# Mutating a minibinder against a Chroococcales protein

The target was a putative nucleic-acid-binding protein from Chroococcales.

Target sequence: MTFALDTNVLIRYIIQDDPEQAQKASEAIEQLTAQKQGFISCIVLCELNWVLKTAYKISKNDRVATLQRIFSVPAFDIEQLDCCVKALRRYEKGQADFSDYLIQQIAEQHGYKNLLTFDQKAFRETGFQSASQ

Starting minibinder: DAIRRLLRLPLENLVSFQAIFFRSAADQPADGPNSPAATRARYLRIRALLERGAREYPDVYRPYLRRFDAAYREAQQ

Here is the predicted structure of the unmutated complex.
Amino acid sequence: MTFALDTNVLIRYIIQDDPEQAQKASEAIEQLTAQKQGFISCIVLCELNWVLKTAYKISKNDRVATLQRIFSVPAFDIEQLDCCVKALRRYEKGQADFSDYLIQQIAEQHGYKNLLTFDQKAFRETGFQSASQ
Amino acid sequence: DAIRRLLRLPLENLVSFQAIFFRSAADQPADGPNSPAATRARYLRIRALLERGAREYPDVYRPYLRRFDAAYREAQQ
């Protein structure tokens, strides 16, 4: 059986902080294989990073490591995986939020070279353009 | 065999994710979901599950149990 994973299911699976929900999430996810994958959308990845930061106070380095591990799970079908990998590399080194890099990478794949933004942390990085100018 | 191969992937995921979160616990608020106390409780609960698996498939579970214990111990330093 295959399915898409929402953010809460993924959190319970990887954090294991609620024993009952973690067991149920694990039982479902362990049915997945490289041939019958579970889908994880870009929105879920961005929300996961935000929840790990705000609710669990996980450092940026550890959030990057978590996402890298998720991208390595053969049973996970990651929406726009190439864009996600590139965004994560830039997030690790840069000052903007992960979602900003991911939006930019997806836009670039669709032929849009620059992301228009008010985010001052992103203005000088490749692929961003200031909306304040 | 096929059963052992199926067991290893979930174990690799479990141990890898928990190692990351063990490292973060020391700096957490005492009342937070990843506090040292919450992390210790989670460690002991998961450890009990790994030991149960090791009774049936020791060649698969014991290397992961050793990694799991090492990751927790290292985070406590």

All structures here were modelled, so every effect on binding is a prediction and not a measurement.

## The first helix, the loop and the second helix

The first mutant, I20L+N34Y, was far less likely to bind than the starting design, by the model. I20, on the binder's first helix, had rested against target D62 and A65, whereas leucine lay against A65 and T66. In the binder's loop, N34 had only grazed target Y56 and I58, and tyrosine settled against I15 and Y56. Contacts also appeared elsewhere, including one between binder F21 and target I58, so a tally of contacts would have been misleading. Leucine branches farther from the backbone than isoleucine and may have fitted less well, but the tyrosine could also have been responsible. Neither mutation was kept.

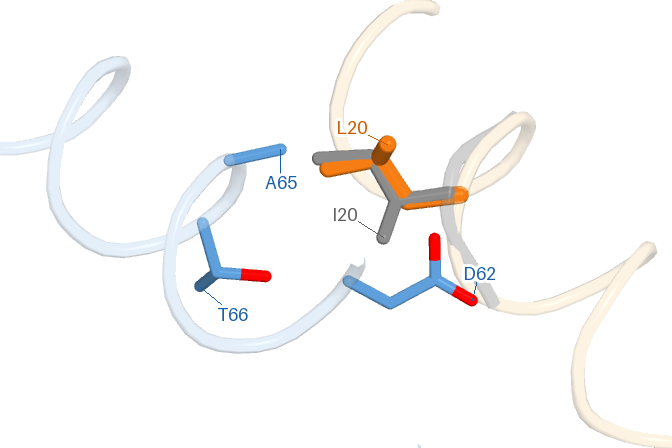
I20L beside target D62, A65 and T66, with the old side chain in gray, the new one in orange and the target's residues in blue. Only one of the repeated predictions is pictured each time, with dashes for its possible hydrogen bonds; a bond that most other predictions lack is treated as absent in the text.

With I46L, the modelled interface improved. This position on the binder's second helix leaned on target Q16 both before and after, and the only new contact was some way off, where binder N13 nestled against target Y13. The contacts did little to explain the gain, although leucine generally suits a helix better than isoleucine and may have steadied this one. The mutant became the best design so far, and L46 was carried forward.

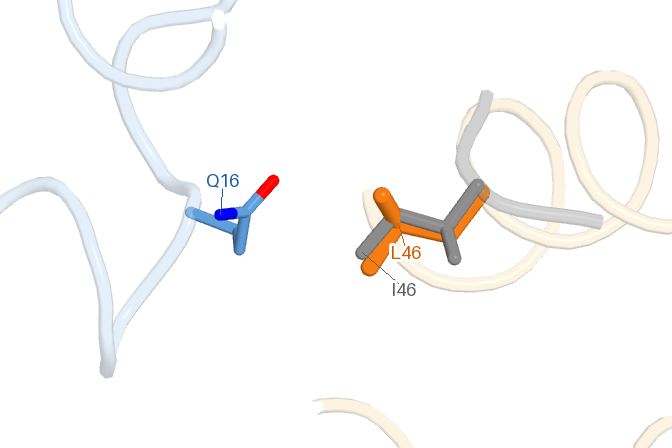
I46L beside target Q16.

P33M was inferior by the score to the best design so far. The loop proline had sat against target Y56, and methionine kept that contact while also reaching A55. Proline restricts the backbone and methionine is flexible, so the extra reach may have come at the price of a looser loop. P33 stayed.

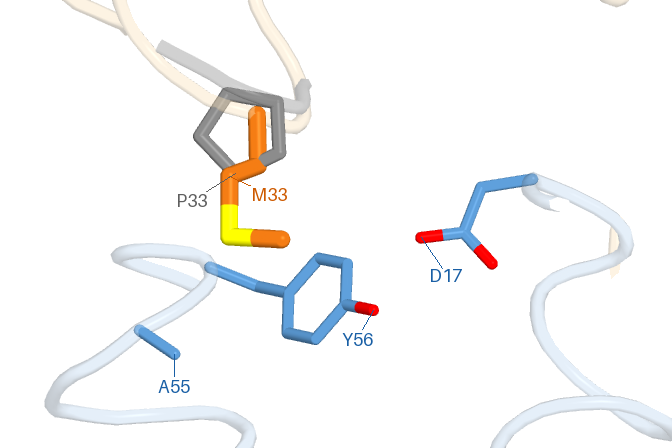
P33M near target D17, A55 and Y56.

The modelled interface deteriorated sharply with I20T+R42K. Threonine, smaller and more polar than isoleucine, still touched target D62 but no longer covered A65. On the second helix, lysine kept the contact R42 had made with target Q16 and added a hydrogen bond to the backbone of I15. Among the shifts elsewhere, binder S16 gained a hydrogen bond to target R69, and binder N13 lost its packing against target Y13. Losing nonpolar cover over A65 was a plausible cost, but it could not be separated from the loss of the arginine. Both mutations were dropped.

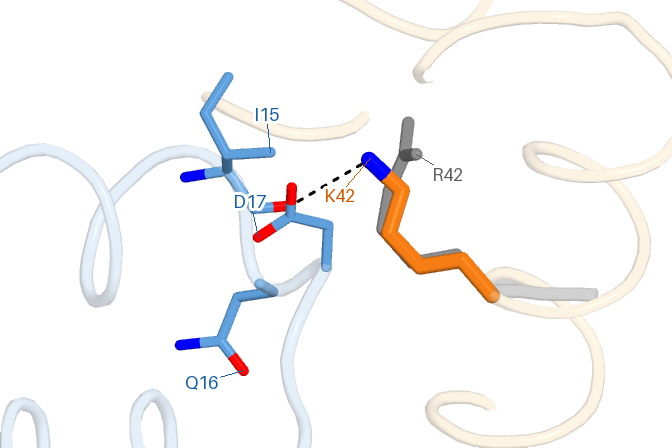
R42K near target I15, Q16 and D17.

R42N, made alone, left the binder much less likely to bind, by the model. Arginine had lain against target Q16, while asparagine made hydrogen bonds to the backbone of I15 and Q16 in place of that packing. As with lysine, new hydrogen bonds came with a poorer result. Arginine's length and broad, charged tip may have supplied something that the backbone bonds could not replace, and R42 was retained.

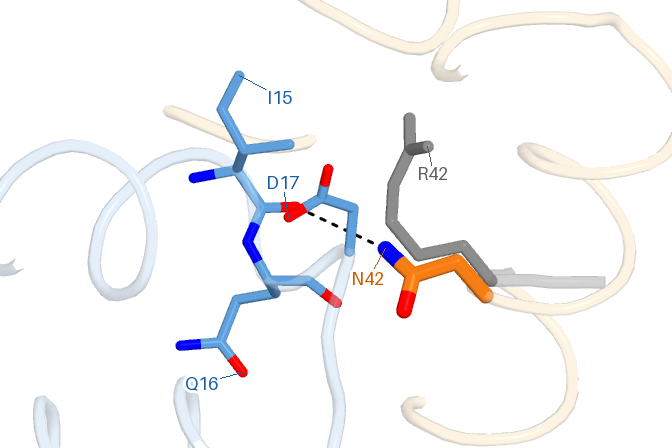
R42N near target I15, Q16 and D17.

## The face of the first helix

L14F+F21K was far inferior by the score. Binder L14 had been in contact with target Q16, and binder F21 with target I14 and I15. The mutant could not be placed reliably on the target, so it offered no new contacts to interpret. Putting a charged lysine against nonpolar isoleucines would be expected to cost binding, and the bulkier ring at binder position 14 might also have been hard to accommodate. The pair was discarded.

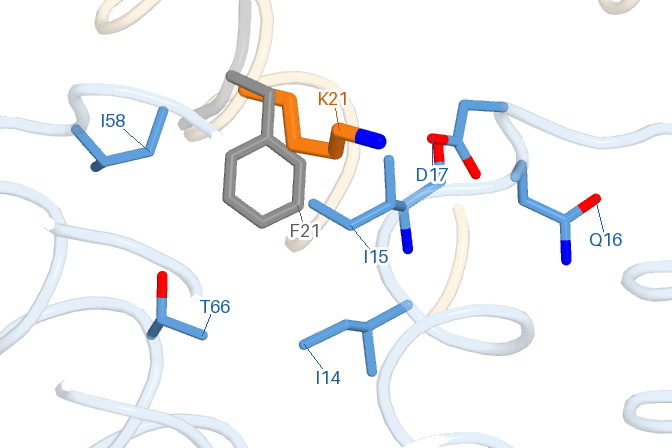
F21K, with the mutant laid onto the earlier design's pose, near target I14, I15, Q16, D17, I58 and T66.

By the model, R23Y was less likely to bind. R23, toward the end of the first helix, had lain against target D62 and formed a salt bridge with it. Tyrosine only brushed the aspartate. A neutral ring cannot pair charges with a carboxylate, so the lost salt bridge was the likely cause, and the arginine stayed.

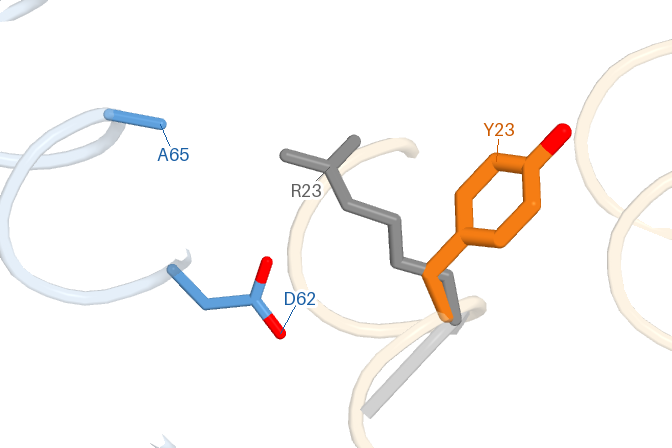
R23Y near target D62 and A65.

L14D made the modelled interface deteriorate badly. Where leucine had rested on target Q16, the aspartate mutant had no dependable placement at all. Aspartate is short, charged and costly to shield from water, and it is also a poorer helix former. Since it was the only mutation, it showed that binder position 14 was sensitive in its own right, probably favoring a nonpolar side chain of about leucine's size. L14 was kept.

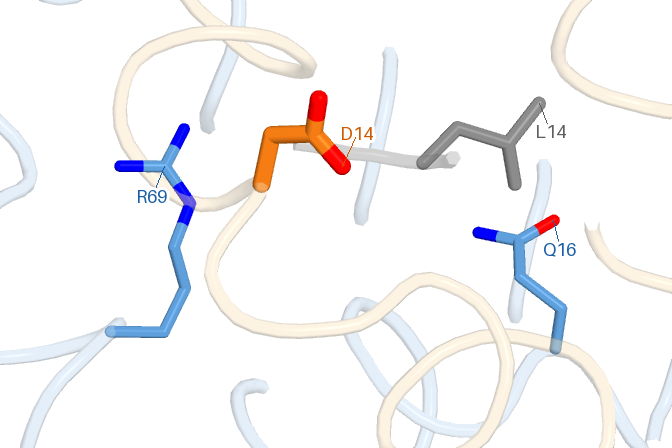
L14D, with the mutant laid onto the earlier design's pose, near target Q16 and R69.

The mutant I20R scored as greatly inferior to the best design so far. Isoleucine's contacts with target D62 and A65 gave way to a complex whose arrangement was uncertain. An arginine near D62 might look like a chance for a salt bridge, but this position also faced the small, nonpolar A65, with the positive target R69 nearby. Taken with the leucine and threonine mutants, which each carried another mutation, the result suggested a site suited to isoleucine's compact, nonpolar shape. I20 remained.

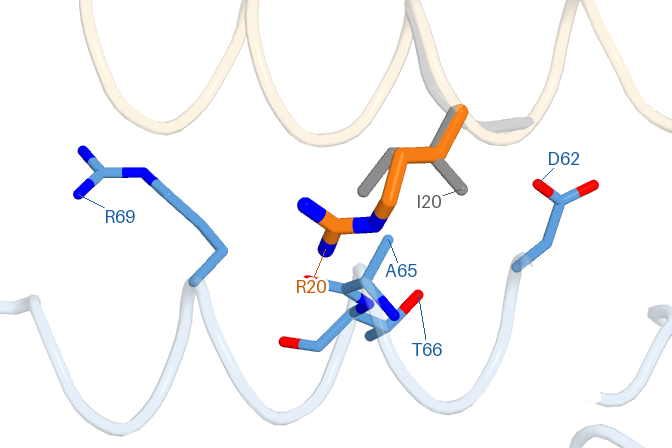
I20R, with the mutant laid onto the earlier design's pose, near target D62, A65, T66 and R69.

## Around target I14, I15 and Q16

L9H+F21Y left the modelled interface about as good as before. At binder position 9, histidine skimmed target P74 just as leucine had. Tyrosine at position 21 kept the contact with target I15, gave up I14, and reached I58 and T66, forming a hydrogen bond to the latter. Binder N13 also stopped packing against target Y13. Preserving the aromatic ring may have been why the change was tolerated, with gains and losses roughly cancelling. Neither mutation was adopted.

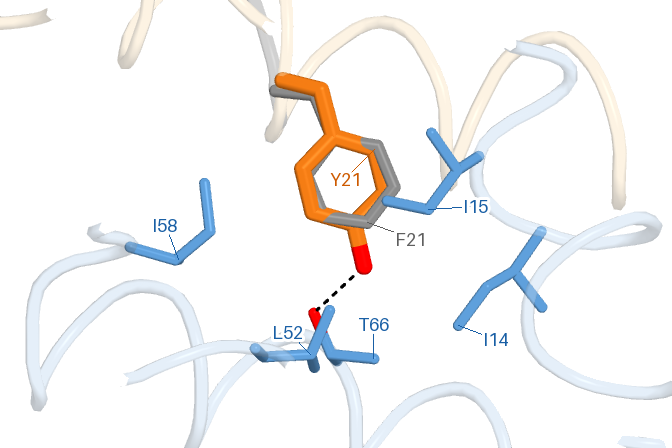
F21Y among target I14, I15, L52, I58 and T66.

The model judged F21L+L46E far less likely to bind. Leucine at binder position 21 touched target I15 but fell short of I14, which phenylalanine had reached. Glutamate at position 46 hardly met target Q16, and binder L14 lost its contact with Q16 too. The nonpolar cover had thus thinned in neighboring parts of the site, and either mutation, or both, could have caused the decline. The best design so far was unchanged.

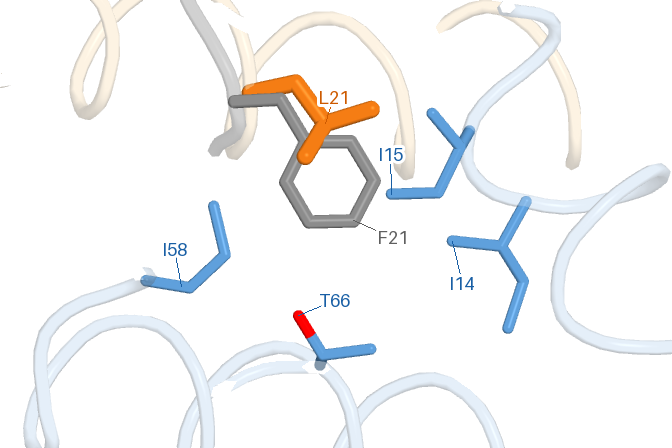
F21L near target I14, I15, I58 and T66.

A steep deterioration of the modelled interface followed L9F+F21K. Binder L9 had been at the margin, just reaching target P74, and F21 had covered target I14 and I15, but the mutant yielded no trustworthy binding arrangement. Both mutants containing F21K had now behaved this way, with different partner mutations. That cast suspicion on a charge facing the isoleucines, although the lysine was never tested alone. This pair was also set aside.

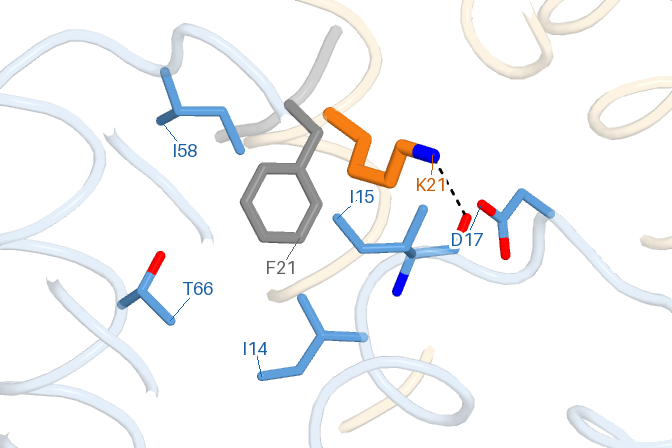
F21K near target I14, I15, D17, I58 and T66.

R45H proved markedly inferior by the score. From the second helix, R45 had touched target P19 and donated a hydrogen bond to the backbone of Q16. Histidine preserved the P19 contact but not the bond, probably because it was too short to reach. In contrast to the bonds gained at position 42, this one appeared to matter, and R45 was retained.

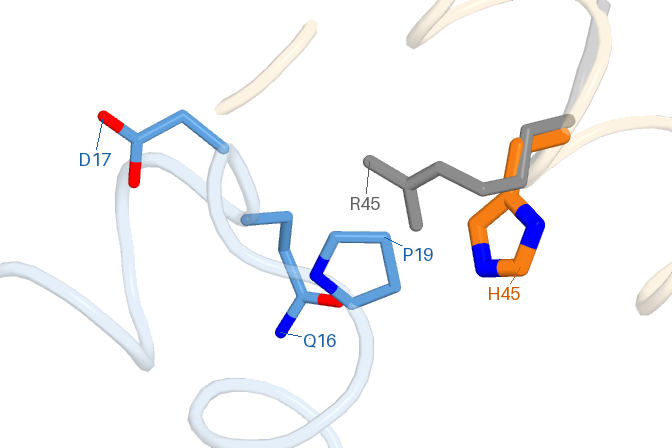
R45H near target Q16, D17 and P19.

## The rim and the center of the interface

P10R+N34I was more likely to bind, by the model. P10, on the first helix, had simply rested against target E30. Arginine kept that contact and added both a salt bridge to the glutamate and a hydrogen bond to its backbone. In the loop, isoleucine sat against target Y56 and I58, which asparagine had scarcely reached. Nearby, binder F21 gained contact with target I58 and binder Q28 bonded to the backbone of target Y56, while binder N13 lost its packing against target Y13.

Each mutation made chemical sense, with a positive charge meeting an acid and a nonpolar side chain meeting a nonpolar patch, but neither could be credited separately. The same F21 and Q28 contacts had appeared in I20L+N34Y, so they were no guarantee of improvement. This mutant became the best design so far, carrying R10, I34 and L46.

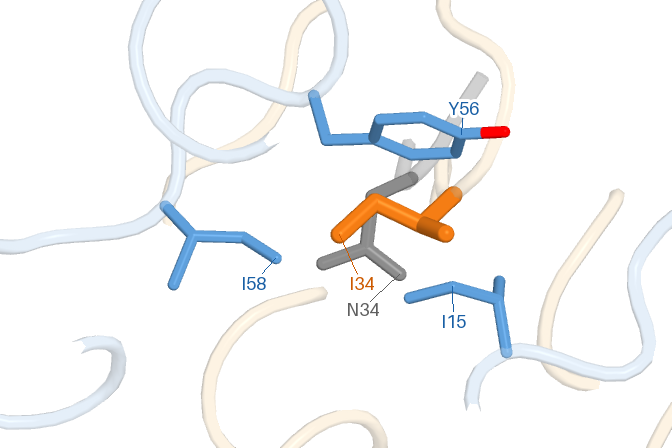
N34I near target I15, Y56 and I58.

R23Y was tried again on this new background, and the modelled interface deteriorated again. Arginine's packing and salt bridge with target D62 vanished, and this time tyrosine made no lasting contact with the target. The same result on both backgrounds strengthened the case for a positive charge opposite D62, and R23 stayed.

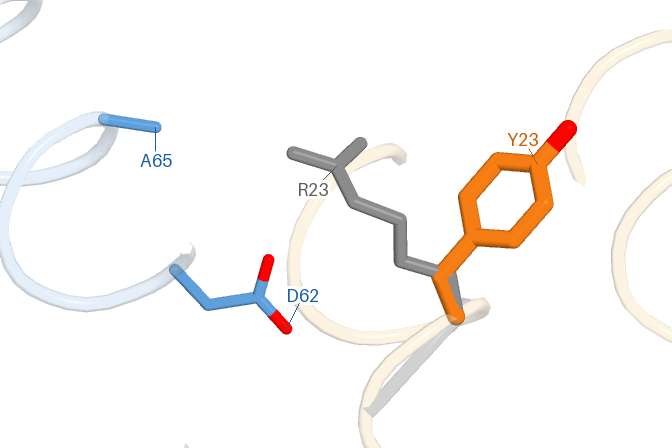
R23Y on the new background, near target D62 and A65.

E12T was neither superior nor inferior by the score, coming out about level. The glutamate on the first helix had made only glancing contact with target R69, and threonine did not consistently touch the target. Although opposite charges had been close together, they had formed no salt bridge, so there was probably little to lose. The mutation was not carried forward.

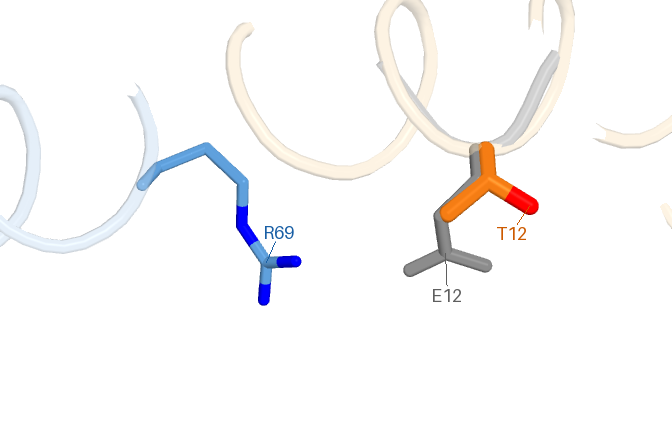
E12T near target R69.

With L9E+Q28W, the binder became less likely to bind, by the model. Glutamate at position 9 lost leucine's faint contact with target P74. In the loop, Q28 had touched target K57 and formed hydrogen bonds to the backbone of Y56 and K57. Tryptophan lay against both residues without those bonds, and binder I34 lost contact with target I58. A bulky ring disturbing the loop's fit was a reasonable explanation, though a cost from the glutamate could not be excluded. Both mutations were rejected.

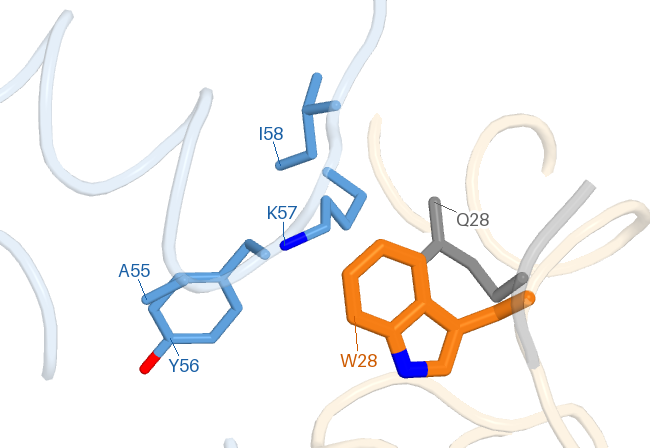
Q28W near target A55, Y56, K57 and I58.

F17M caused a large deterioration in the modelled interface. In the middle of the first helix, F17 had fitted among target I14, T66, R69 and I70. Methionine kept all of these but T66, yet the effects spread along the helix: binder N13 lost its hydrogen bond to target Y13, binder F21 lost target I14, and binder R23 no longer packed against target D62. The broad, rigid ring seemed to seat the whole helix in a way that a flexible nonpolar chain could not. F17 was kept.

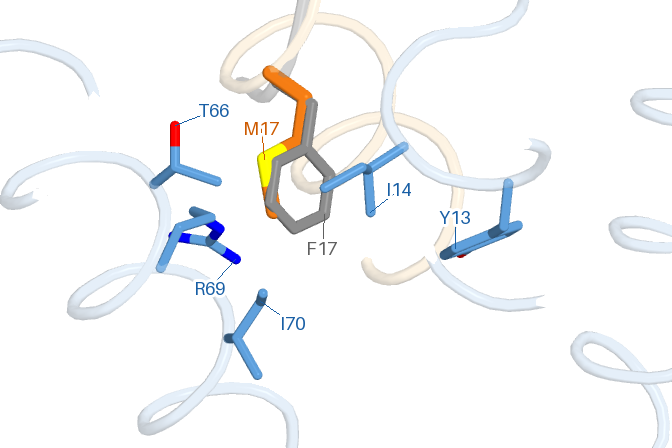
F17M among target Y13, I14, T66, R69 and I70.

## The design as a whole

The best design overall was P10R+N34I+I46L. By the model, it was far more likely to bind than the starting design, and its interface was predicted with confidence.

Final minibinder: DAIRRLLRLRLENLVSFQAIFFRSAADQPADGPISPAATRARYLRLRALLERGAREYPDVYRPYLRRFDAAYREAQQ

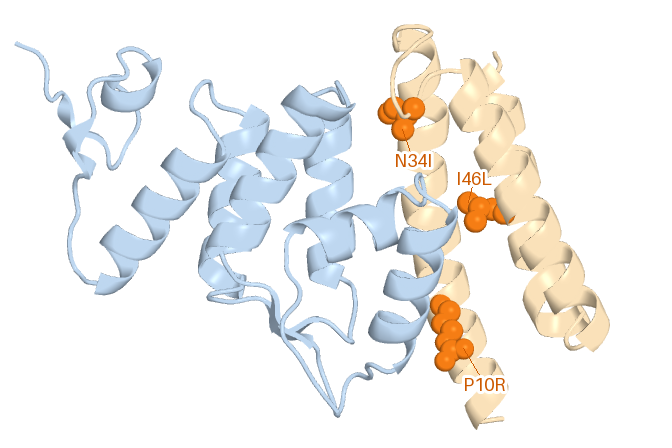
The whole final complex, with the target in pale blue, the binder in pale orange and the side chains that differ from the start as orange spheres.

## What this target asked of a binder

The predictions favored a first helix with a closely fitted nonpolar face. That meant phenylalanine at binder position 17 against target I14, T66, R69 and I70, leucine at 14 against target Q16, and isoleucine at 20 over target D62 and A65. An aromatic ring at 21, over the target's isoleucines, also appeared to be preferred, though that evidence came from paired mutations. Binder N13, Q18 and S24 supplied hydrogen bonds along this helix but were never mutated.

Around that face, the predictions favored arginine at binder position 23 opposite target D62, and at 42 and 45 beside target I15, Q16 and P19. Leucine was preferred to isoleucine at 46, although it was not among the final design's main contacts. Arginine at 10, facing target E30, and isoleucine at 34, against target Y56 and I58, were favored as a pair. The loop did best with proline at 33 and glutamine at 28, while positions 9 and 12 appeared to contribute little.

The changes to avoid, by the predictions, were charges at binder positions 14, 20 and probably 21, a flexible substitute for the F17 ring, and shorter or neutral replacements for the interface arginines. Extra contacts alone did not make a design more likely to bind in the model; the shape and chemistry of each side chain seemed to matter more.